# What Makes a Better Nanobody Against an Acylphosphatase?

The target is an acylphosphatase from Robinsoniella.

Target sequence: MKVRKRLIILGTGSEKRLKPRLFFMAGKMGLSGWIINMSTGVLEAEFQGDERRIQKYIDRITAEYNLNMDNIRCELVEMDEADDGSLRIG

Starting nanobody, numbered sequentially along the chain: EVQLVESGGGLVQAGGSLGLSCSASGLTLSTYANGWYRQAPGKQREFVARINERGDTLYADTVKGRFTISRDNAKNTVYLQMNSLKPEDTAVYYCSSFKGPRTDYWGQGTLVTVSS

Structure prediction before any mutation:
Amino acid sequence: MKVRKRLIILGTGSEKRLKPRLFFMAGKMGLSGWIINMSTGVLEAEFQGDERRIQKYIDRITAEYNLNMDNIRCELVEMDEADDGSLRIG
Amino acid sequence: EVQLVESGGGLVQAGGSLGLSCSASGLTLSTYANGWYRQAPGKQREFVARINERGDTLYADTVKGRFTISRDNAKNTVYLQMNSLKPEDTAVYYCSSFKGPRTDYWGQGTLVTVSS
């Protein structure tokens, strides 16, 4: 089932390589959407695609990048009808 | 044109309360994620509170239990109720509306000063 999910990752602090790593993994897993820094210590992303693939991505980034699950919020959001399959980093 | 206008800032004693408002024109707030951020002199802008399109809220640990974000869709306005204020809450407070990296809007800010 195709869905769009928003991830909000708090407490990212001074981790300079987290955003590029999240972007790389999302690209490897064929997800579309975007990742940005909203403010110091807060990363926000939206991904659209197969729900199981998005869940695998979340599980993988938490394990591989040693993220605290208490600092990750995942929200179901409205599908982006204009999504062209691309993945952007900002 | 899109405009976000903060109001309600001012001087308040420590332990006191203050309510901020952010009125929007040119967009419908309920279709965006809305947030409050603050910046104290010499510091980077930090997250305060966020309310998503469904009304779910999220708070920075430093304000949890003291601040409440809410939205009135009929008035197209988002609020930040600040209770038990501390001098370290002194900052310029900005509201934002966000839908993606190219659709983020910011107000000009409203100053909150908390005196001890």

Every structure and binding effect described here is computed; however plausible, none has been measured.

## A33V, L58F, P101G

What happens when three binding-loop residues change size together? In the binder's CDR1, Ala33 only grazes the target's Arg6. In CDR2, Leu58 nestles against the target's Ile8, Leu10 and Arg73. In CDR3, Pro101 lies against the target's Trp34 and Ile36.

The variant is predicted to bind more weakly than the starting design, which remains the best design so far. The model finds no reliable placement for it, so there are no new contacts to read. Glycine has no side chain to cover Trp34 and Ile36, which may contribute, but the three mutations cannot be separated.

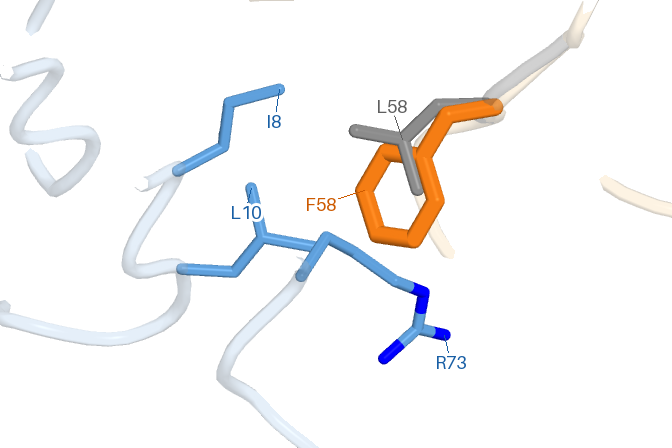
Close-up of L58F laid onto the earlier design's pose, with the old side chain gray, the new one orange and the target's Ile8, Leu10 and Arg73 blue. Each close-up shows one of several predicted models, with close polar atoms joined by dashes; the text counts only contacts that most of the models share.

## R54T, L58N, K99A

Could smaller or more polar side chains serve better? The binder's Arg54, in CDR2, brushes the target's Leu76. Leu58 still covers Ile8, Leu10 and Arg73, while Lys99, in CDR3, lightly meets the target's Trp34 and Glu46.

This variant is predicted to destabilize the complex strongly, and the starting design stays in place. Again the model offers no dependable pose. Polar asparagine is probably a poor match for the greasy Ile8 and Leu10, though the other two mutations may share the blame.

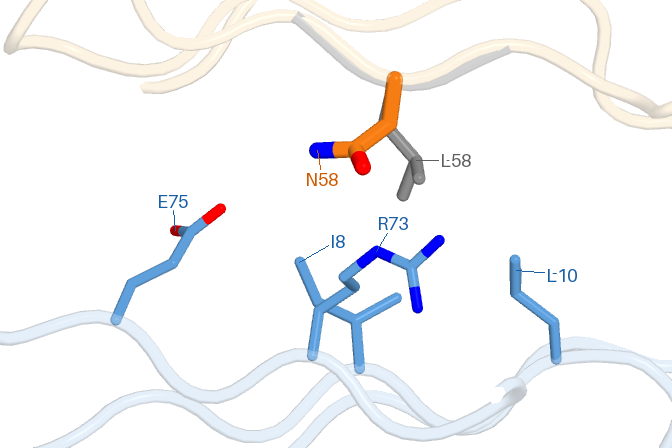
Close-up of L58N laid onto the earlier design's pose, with the target's Ile8, Leu10, Arg73 and Glu75.

## A33V, F98N, T103N

Does the binder need its large aromatic residue in CDR3? Phe98 lies across the target's Trp34, Ile36, Met38 and Glu44. Ala33 just reaches Arg6, and Thr103, also in CDR3, has no steady target contact.

Together the mutations are predicted to be very helpful, and all three are carried forward in the new best design so far. Val33 now rests against Arg6, but Asn98 keeps only Met38, and Leu58 loses Ile8. The contacts alone do not explain so large a gain, nor do they show which mutation brings it.

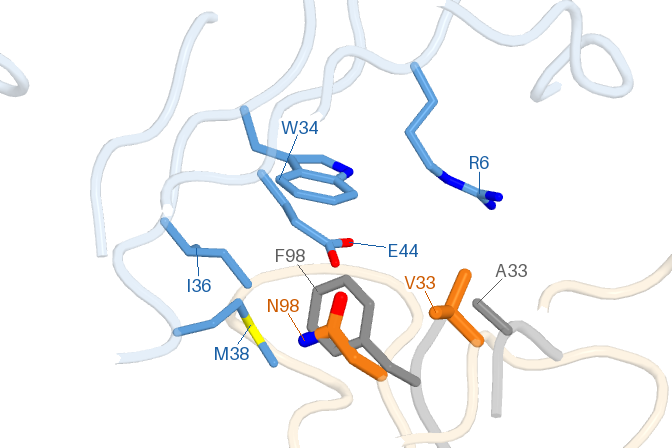
Close-up of F98N and A33V, with the target's Arg6, Trp34, Ile36, Met38 and Glu44.

## R54W, T57E, P101I

What if the changes add bulk, a negative charge and a different greasy side chain? Arg54's side chain now hydrogen-bonds to the backbone of the target's Leu76. Thr57, in CDR2, uses its own backbone to hydrogen-bond to Arg73, and Pro101 still covers Trp34 and Ile36.

The variant is predicted to bind far more weakly than the best design so far, which is kept. No trustworthy pose emerges. Tryptophan's bulk in place of arginine may be one problem, but the trio hides each mutation's share.

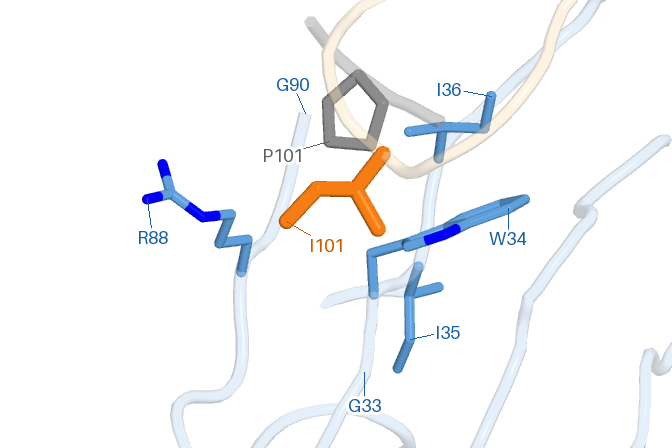
Close-up of P101I laid onto the earlier design's pose, with the target's Gly33, Trp34, Ile35, Ile36, Arg88 and Gly90.

## V33Q, R50K, G100L, R102Y

Can lysine stand in for arginine in the middle of the site? The binder's Arg50, in CDR2, forms salt bridges with the target's Glu44 and Glu75 and touches Ile8, despite the like charge of nearby Arg6. Val33 leans on Arg6, Gly100 skims Trp34, and Arg102 sits near the target's Arg88, another like charge.

The set is predicted to be severely harmful, so the best design so far is unchanged. The model cannot place the variant with confidence. Lysine keeps the positive charge, so charge loss at position 50 is not the explanation, and the culprit stays unknown.

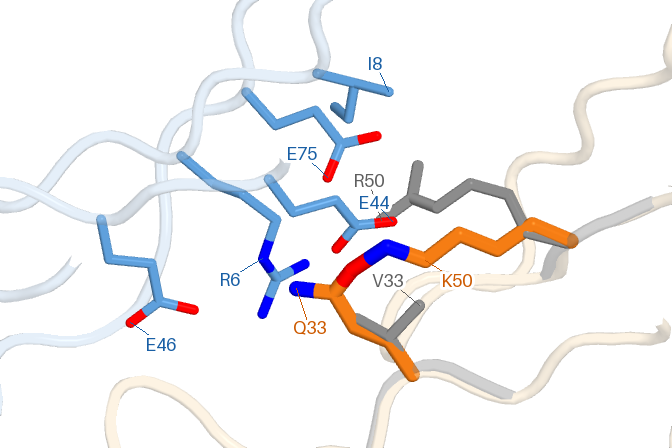
Close-up of R50K and V33Q laid onto the earlier design's pose, with the target's Arg6, Ile8, Glu44, Glu46 and Glu75.

## N52Y, T57I, L58G, K99H

How much does CDR2 depend on its present side chains? Asn52 hydrogen-bonds to the target's Glu75, Thr57 reaches Arg73 through its backbone, and Leu58 covers Leu10. In CDR3, Lys99 skims Trp34.

These four mutations are predicted to destabilize the complex badly, and none is kept. The variant has no well-defined pose. Glycine leaves nothing at position 58 to cover Leu10, a likely cost, although three other changes accompany it.

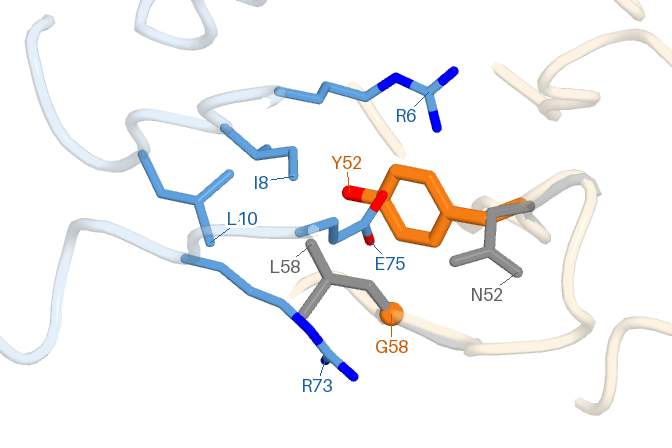
Close-up of N52Y and L58G laid onto the earlier design's pose, with the target's Arg6, Ile8, Leu10, Arg73 and Glu75.

## T57S, L58Y, N98F

What does phenylalanine do at position 98 now that its surroundings differ? Asn98 touches Met38. Thr57 holds its backbone hydrogen bond to Arg73, and Leu58 meets Leu10.

The variant is predicted to bind much more weakly, leaving the best design so far as it was. Its placement is too uncertain to yield contacts. The result agrees with asparagine suiting position 98 better than phenylalanine, but L58Y or T57S could equally be responsible.

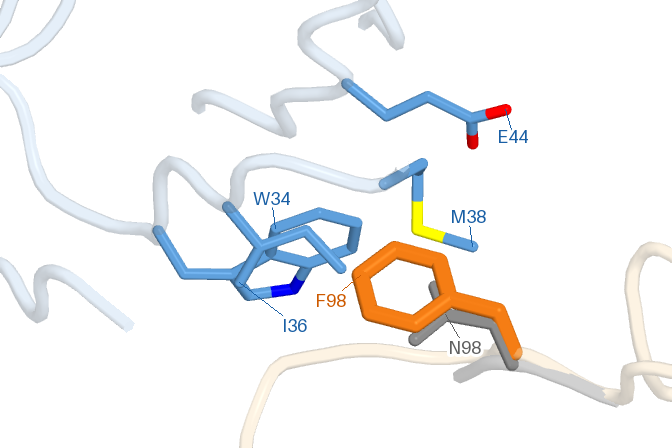
Close-up of N98F laid onto the earlier design's pose, with the target's Trp34, Ile36, Met38 and Glu44.

## N52R, E53K, P101T

Would more positive charge help CDR2? Asn52 hydrogen-bonds to Glu75, while Glu53 forms a salt bridge with the target's Arg6. Pro101 covers Trp34 and Ile36.

The answer is a large loss: the combination is predicted to be strongly harmful and is dropped. The model gives no firm pose. Lysine at position 53 would put a positive charge where Arg6 had a negative partner, a probable source of repulsion, though not a proven sole cause.

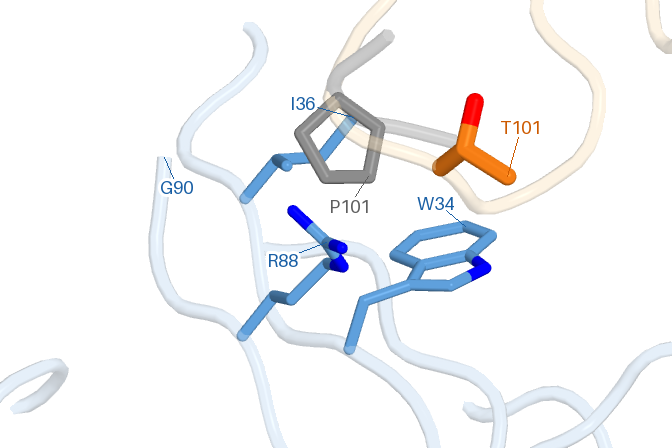
Close-up of P101T laid onto the earlier design's pose, with the target's Trp34, Ile36, Arg88 and Gly90.

## E53L, L58M, K99Y, P101D

Can greasy contact replace charge at position 53? Glu53 pairs with Arg6, Leu58 touches Leu10, Lys99 grazes Trp34, and Pro101 lies on Trp34 and Ile36.

The variant is predicted to destabilize the complex greatly, and the best design so far stands. No reliable arrangement is found. Uncharged leucine cannot form a salt bridge with Arg6, which may matter here, but four mutations arrive together.

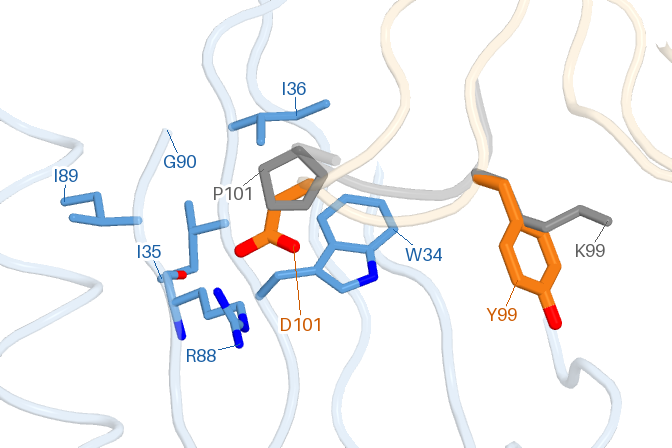
Close-up of P101D and K99Y laid onto the earlier design's pose, with the target's Trp34, Ile35, Ile36, Arg88, Ile89 and Gly90.

## R50K, N52D, R54K

How sensitive is CDR2 to swaps between similar residues? Arg50 pairs with Glu44 and Glu75, Asn52 hydrogen-bonds to Glu75, and Arg54's side chain bonds to the backbone of Leu76.

Even these modest-looking mutations are predicted to weaken binding by a wide margin, and they are not kept. The model commits to no pose. Aspartate at position 52 would set a negative charge near Glu75, so repulsion is a reasonable suspicion, with the two lysines as other candidates.

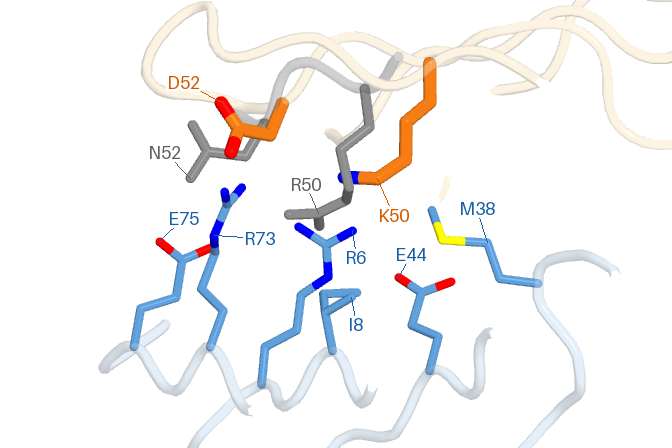
Close-up of R50K and N52D, with the target's Arg6, Ile8, Met38, Glu44, Arg73 and Glu75.

## G55D, R102D, D104L

What if one CDR3 charge is reversed and another removed? Arg102 sits near the like-charged Arg88 of the target, and Asp104 only skims Met38. Gly55, in CDR2, has no steady target contact.

This variant is predicted to bind more tightly, and its three mutations join the best design so far. Asp102 forms a salt bridge with Arg88 and Leu104 covers Met38, while Asn98 gives up Met38. Greasy leucine probably suits methionine better than charged aspartate does, but the gain belongs to the set.

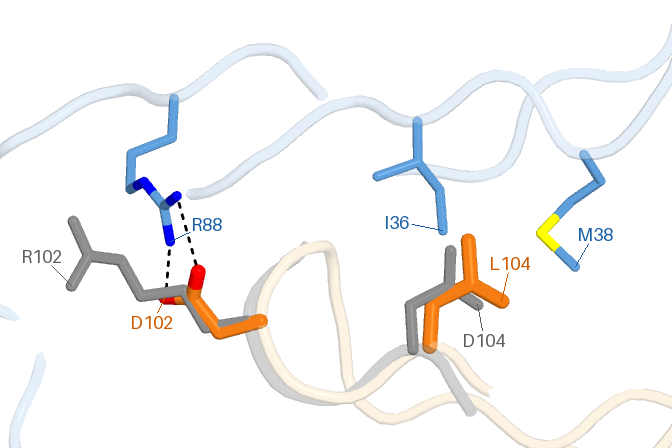
Close-up of D104L and R102D, with the target's Ile36, Met38 and Arg88.

## K99A, G100K, L104T

Does position 104 still work with a smaller, more polar residue? Leu104 lies against Met38. Its CDR3 neighbors do less: Lys99 brushes Trp34, and Gly100 brushes Trp34 and Ile36.

The trio is predicted to be markedly harmful, and the best design so far remains. The pose is unresolved. Threonine is more polar than leucine and likely a weaker partner for Met38, though G100K and K99A blur the lesson.

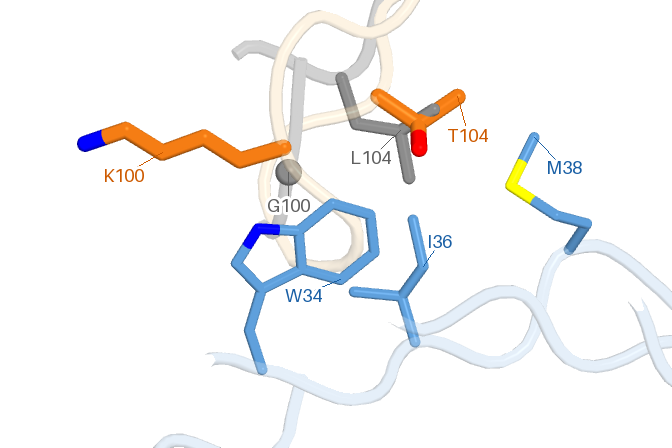
Close-up of L104T and G100K laid onto the earlier design's pose, with the target's Trp34, Ile36 and Met38.

## V33N, L58I, N98H

Would new polar groups in CDR1 and CDR3 add useful bonds? Val33 rests on Arg6, and Leu58 touches Ile8 and Arg73. Asn98 now meets Ile36 and hydrogen-bonds to Glu44.

Taken together, the changes are predicted to be harmful, so they are set aside. Yet Asn33 gains a hydrogen bond to Arg6, and His98 reaches Trp34, Ile36 and Met38 while keeping its bond to Glu44. Ile58 retains Ile8 but loses Arg73. These contacts do not account for the weaker prediction.

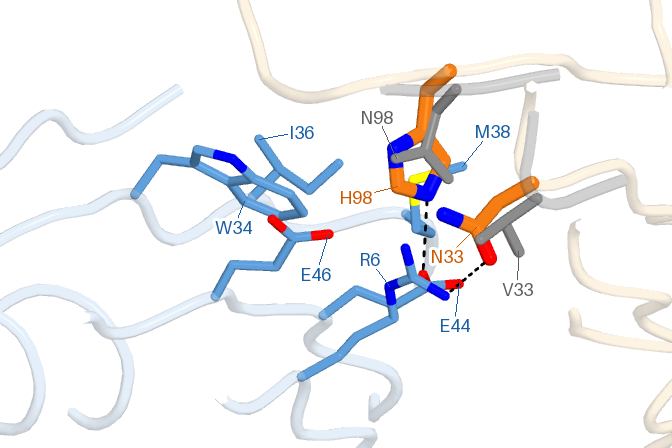
Close-up of N98H and V33N, with the target's Arg6, Trp34, Ile36, Met38, Glu44 and Glu46.

## R50S, N98R, G100Y

Can the site do without a positive charge at position 50 if one appears at position 98? Arg50 has its salt bridges to Glu44 and Glu75, Asn98 bonds to Glu44 and touches Ile36, and Gly100 skims Trp34 and Ile36.

The variant is predicted to bind far more weakly and goes no further. There is no dependable pose. Neutral serine cannot replace arginine's salt bridges, a plausible reason, although the CDR3 mutations may also hurt.

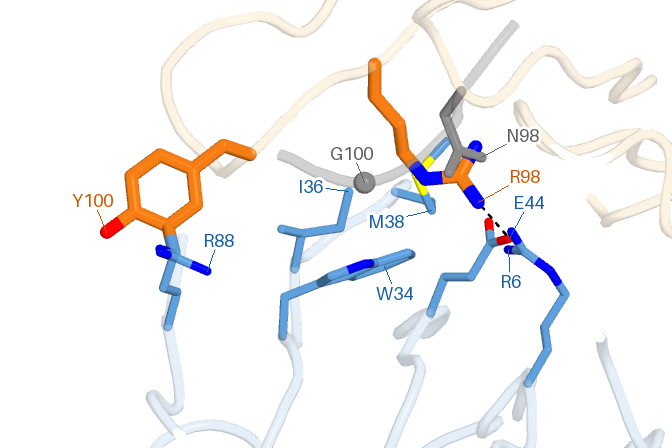
Close-up of N98R and G100Y, with the target's Arg6, Trp34, Ile36, Met38, Glu44 and Arg88.

## V33A, N98F, D102R

What if three positions return to their starting residues? Val33 rests on Arg6, Asn98 bonds to Glu44 and touches Ile36, and Asp102 forms its salt bridge with Arg88.

The reversal is predicted to destabilize the complex strongly, and the best design so far is retained. Ala33 only grazes Arg6, and Arg102 faces a like charge in Arg88. But Phe98 spreads over Trp34, Ile36, Met38 and Glu44, and Leu58 gains Leu10. The contacts pull both ways and leave the size of the loss unexplained.

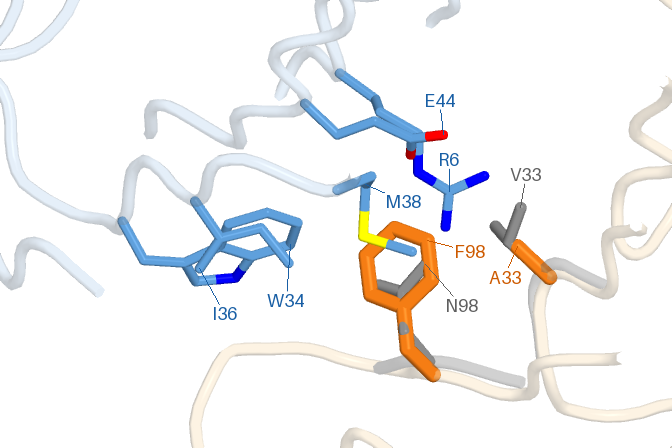
Close-up of N98F and V33A, with the target's Arg6, Trp34, Ile36, Met38 and Glu44.

## V33P, N52S, N103T

Is a shorter polar residue enough at position 52? Asn52 hydrogen-bonds to Glu75, Val33 touches Arg6, and Asn103 has no steady target contact.

The variant is predicted to bind more weakly, and its mutations are left out. Pro33 keeps Arg6, and Asn98 gains Met38, but Ser52 merely brushes Arg6 and Glu75. Serine's smaller size may explain the missing hydrogen bond, which is a likely but unisolated cost.

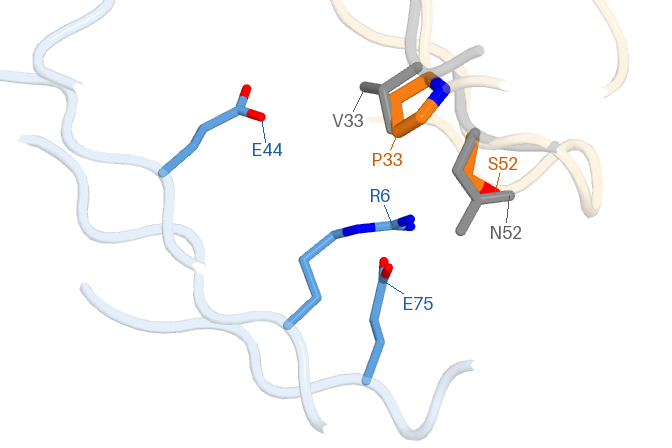
Close-up of V33P and N52S, with the target's Arg6, Glu44 and Glu75.

## L58I, S96G, D102R, L104V

What follows from reshaping two greasy contacts while exchanging the charge at position 102? Leu58 touches Ile8 and Arg73, Leu104 covers Met38, and Asp102 pairs with Arg88. Ser96, in CDR3, only skims Met38.

The combination is predicted to be helpful, and all four mutations are carried forward. Ile58 covers Ile8, Leu10 and Arg73, and Val104 keeps Met38. Arg102 lies against Arg88 despite the like charge. Elsewhere, Asn98 regains Met38, and the backbones of the binder's Arg45 and the target's Thr40 hydrogen-bond. Wider greasy contact from Ile58 may contribute, but no mutation is isolated.

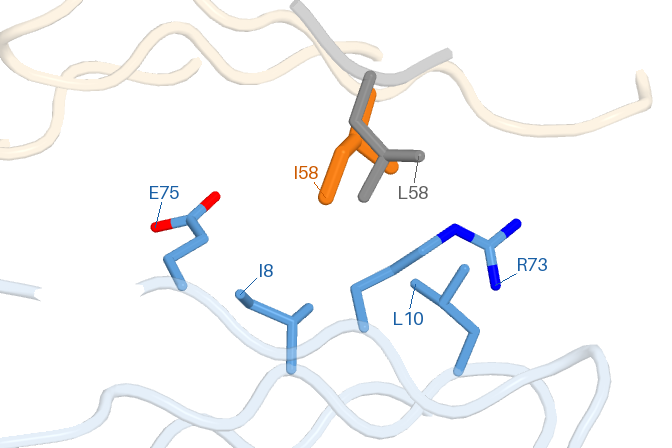
Close-up of L58I, with the target's Ile8, Leu10, Arg73 and Glu75.

## N52L, G100S, R102K

Can a greasy residue take over at position 52? Asn52 hydrogen-bonds to Glu75, Gly100 skims Trp34 and Ile36, and Arg102 lies against Arg88.

This variant is predicted to be severely harmful, and the best design so far is kept. The model reaches no settled pose. Leucine's side chain cannot hydrogen-bond to Glu75, which probably counts against it, though G100S and R102K may add to the damage.

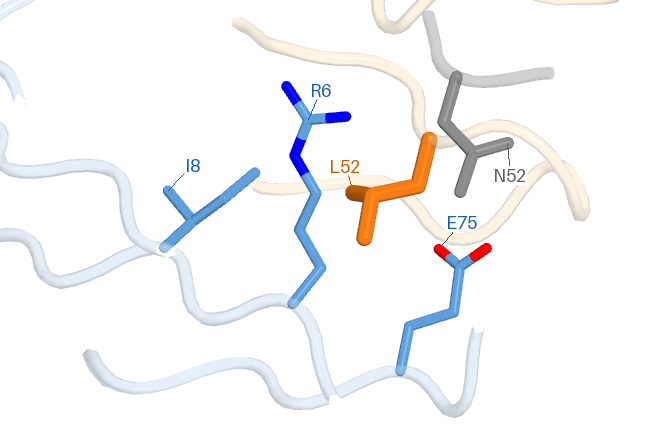
Close-up of N52L, with the target's Arg6, Ile8 and Glu75.

## The overall best design

The best overall is the design that gained L58I, S96G, D102R and L104V. Relative to the start it carries A33V, G55D, L58I, S96G, F98N, T103N and D104V, with position 102 back to arginine. It is predicted to bind far more tightly than the starting design.

Final nanobody sequence: EVQLVESGGGLVQAGGSLGLSCSASGLTLSTYVNGWYRQAPGKQREFVARINERDDTIYADTVKGRFTISRDNAKNTVYLQMNSLKPEDTAVYYCGSNKGPRNVYWGQGTLVTVSS

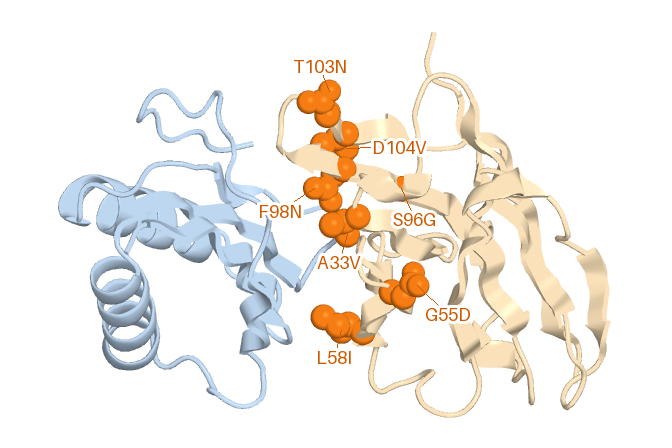
The whole final complex, with the target pale blue, the binder pale orange and the side chains that differ from the start as orange spheres.

## What this target wants from a binder

The predictions favor a CDR2 that matches the target's charges. Arg50 answers Glu44 and Glu75, Asn52 hydrogen-bonds to Glu75, Glu53 pairs with Arg6, and Arg54 reaches the backbone of Leu76. Every variant that changes any of these four does worse, even with a similar residue, though always alongside other mutations.

Greasy surfaces want greasy partners of the right shape. Ile58 suits Ile8 and Leu10 in the final design, although the same mutation also appears in a losing set. Phenylalanine, tyrosine, methionine, asparagine and glycine there occur only in losing ones. Near Met38, leucine or valine at position 104 appears in improved designs, and threonine in a weakened one. Pro101, against Trp34 and Ile36, is best left alone on this evidence.

At position 98, the predictions favor a modest polar residue, asparagine, close to Glu44; phenylalanine, histidine and arginine all appear in weaker variants. Val33 beside Arg6 is likewise the safest choice tested. Position 102 is less clear, since both aspartate and arginine occur in improved designs, so a salt bridge to Arg88 seems optional.

What to avoid, then, is reversing the charge facing Arg6, placing a negative charge near Glu75, or judging a mutation by the breadth of its contacts alone. Phe98 touches more of the target than Asn98, yet the predictions favor asparagine.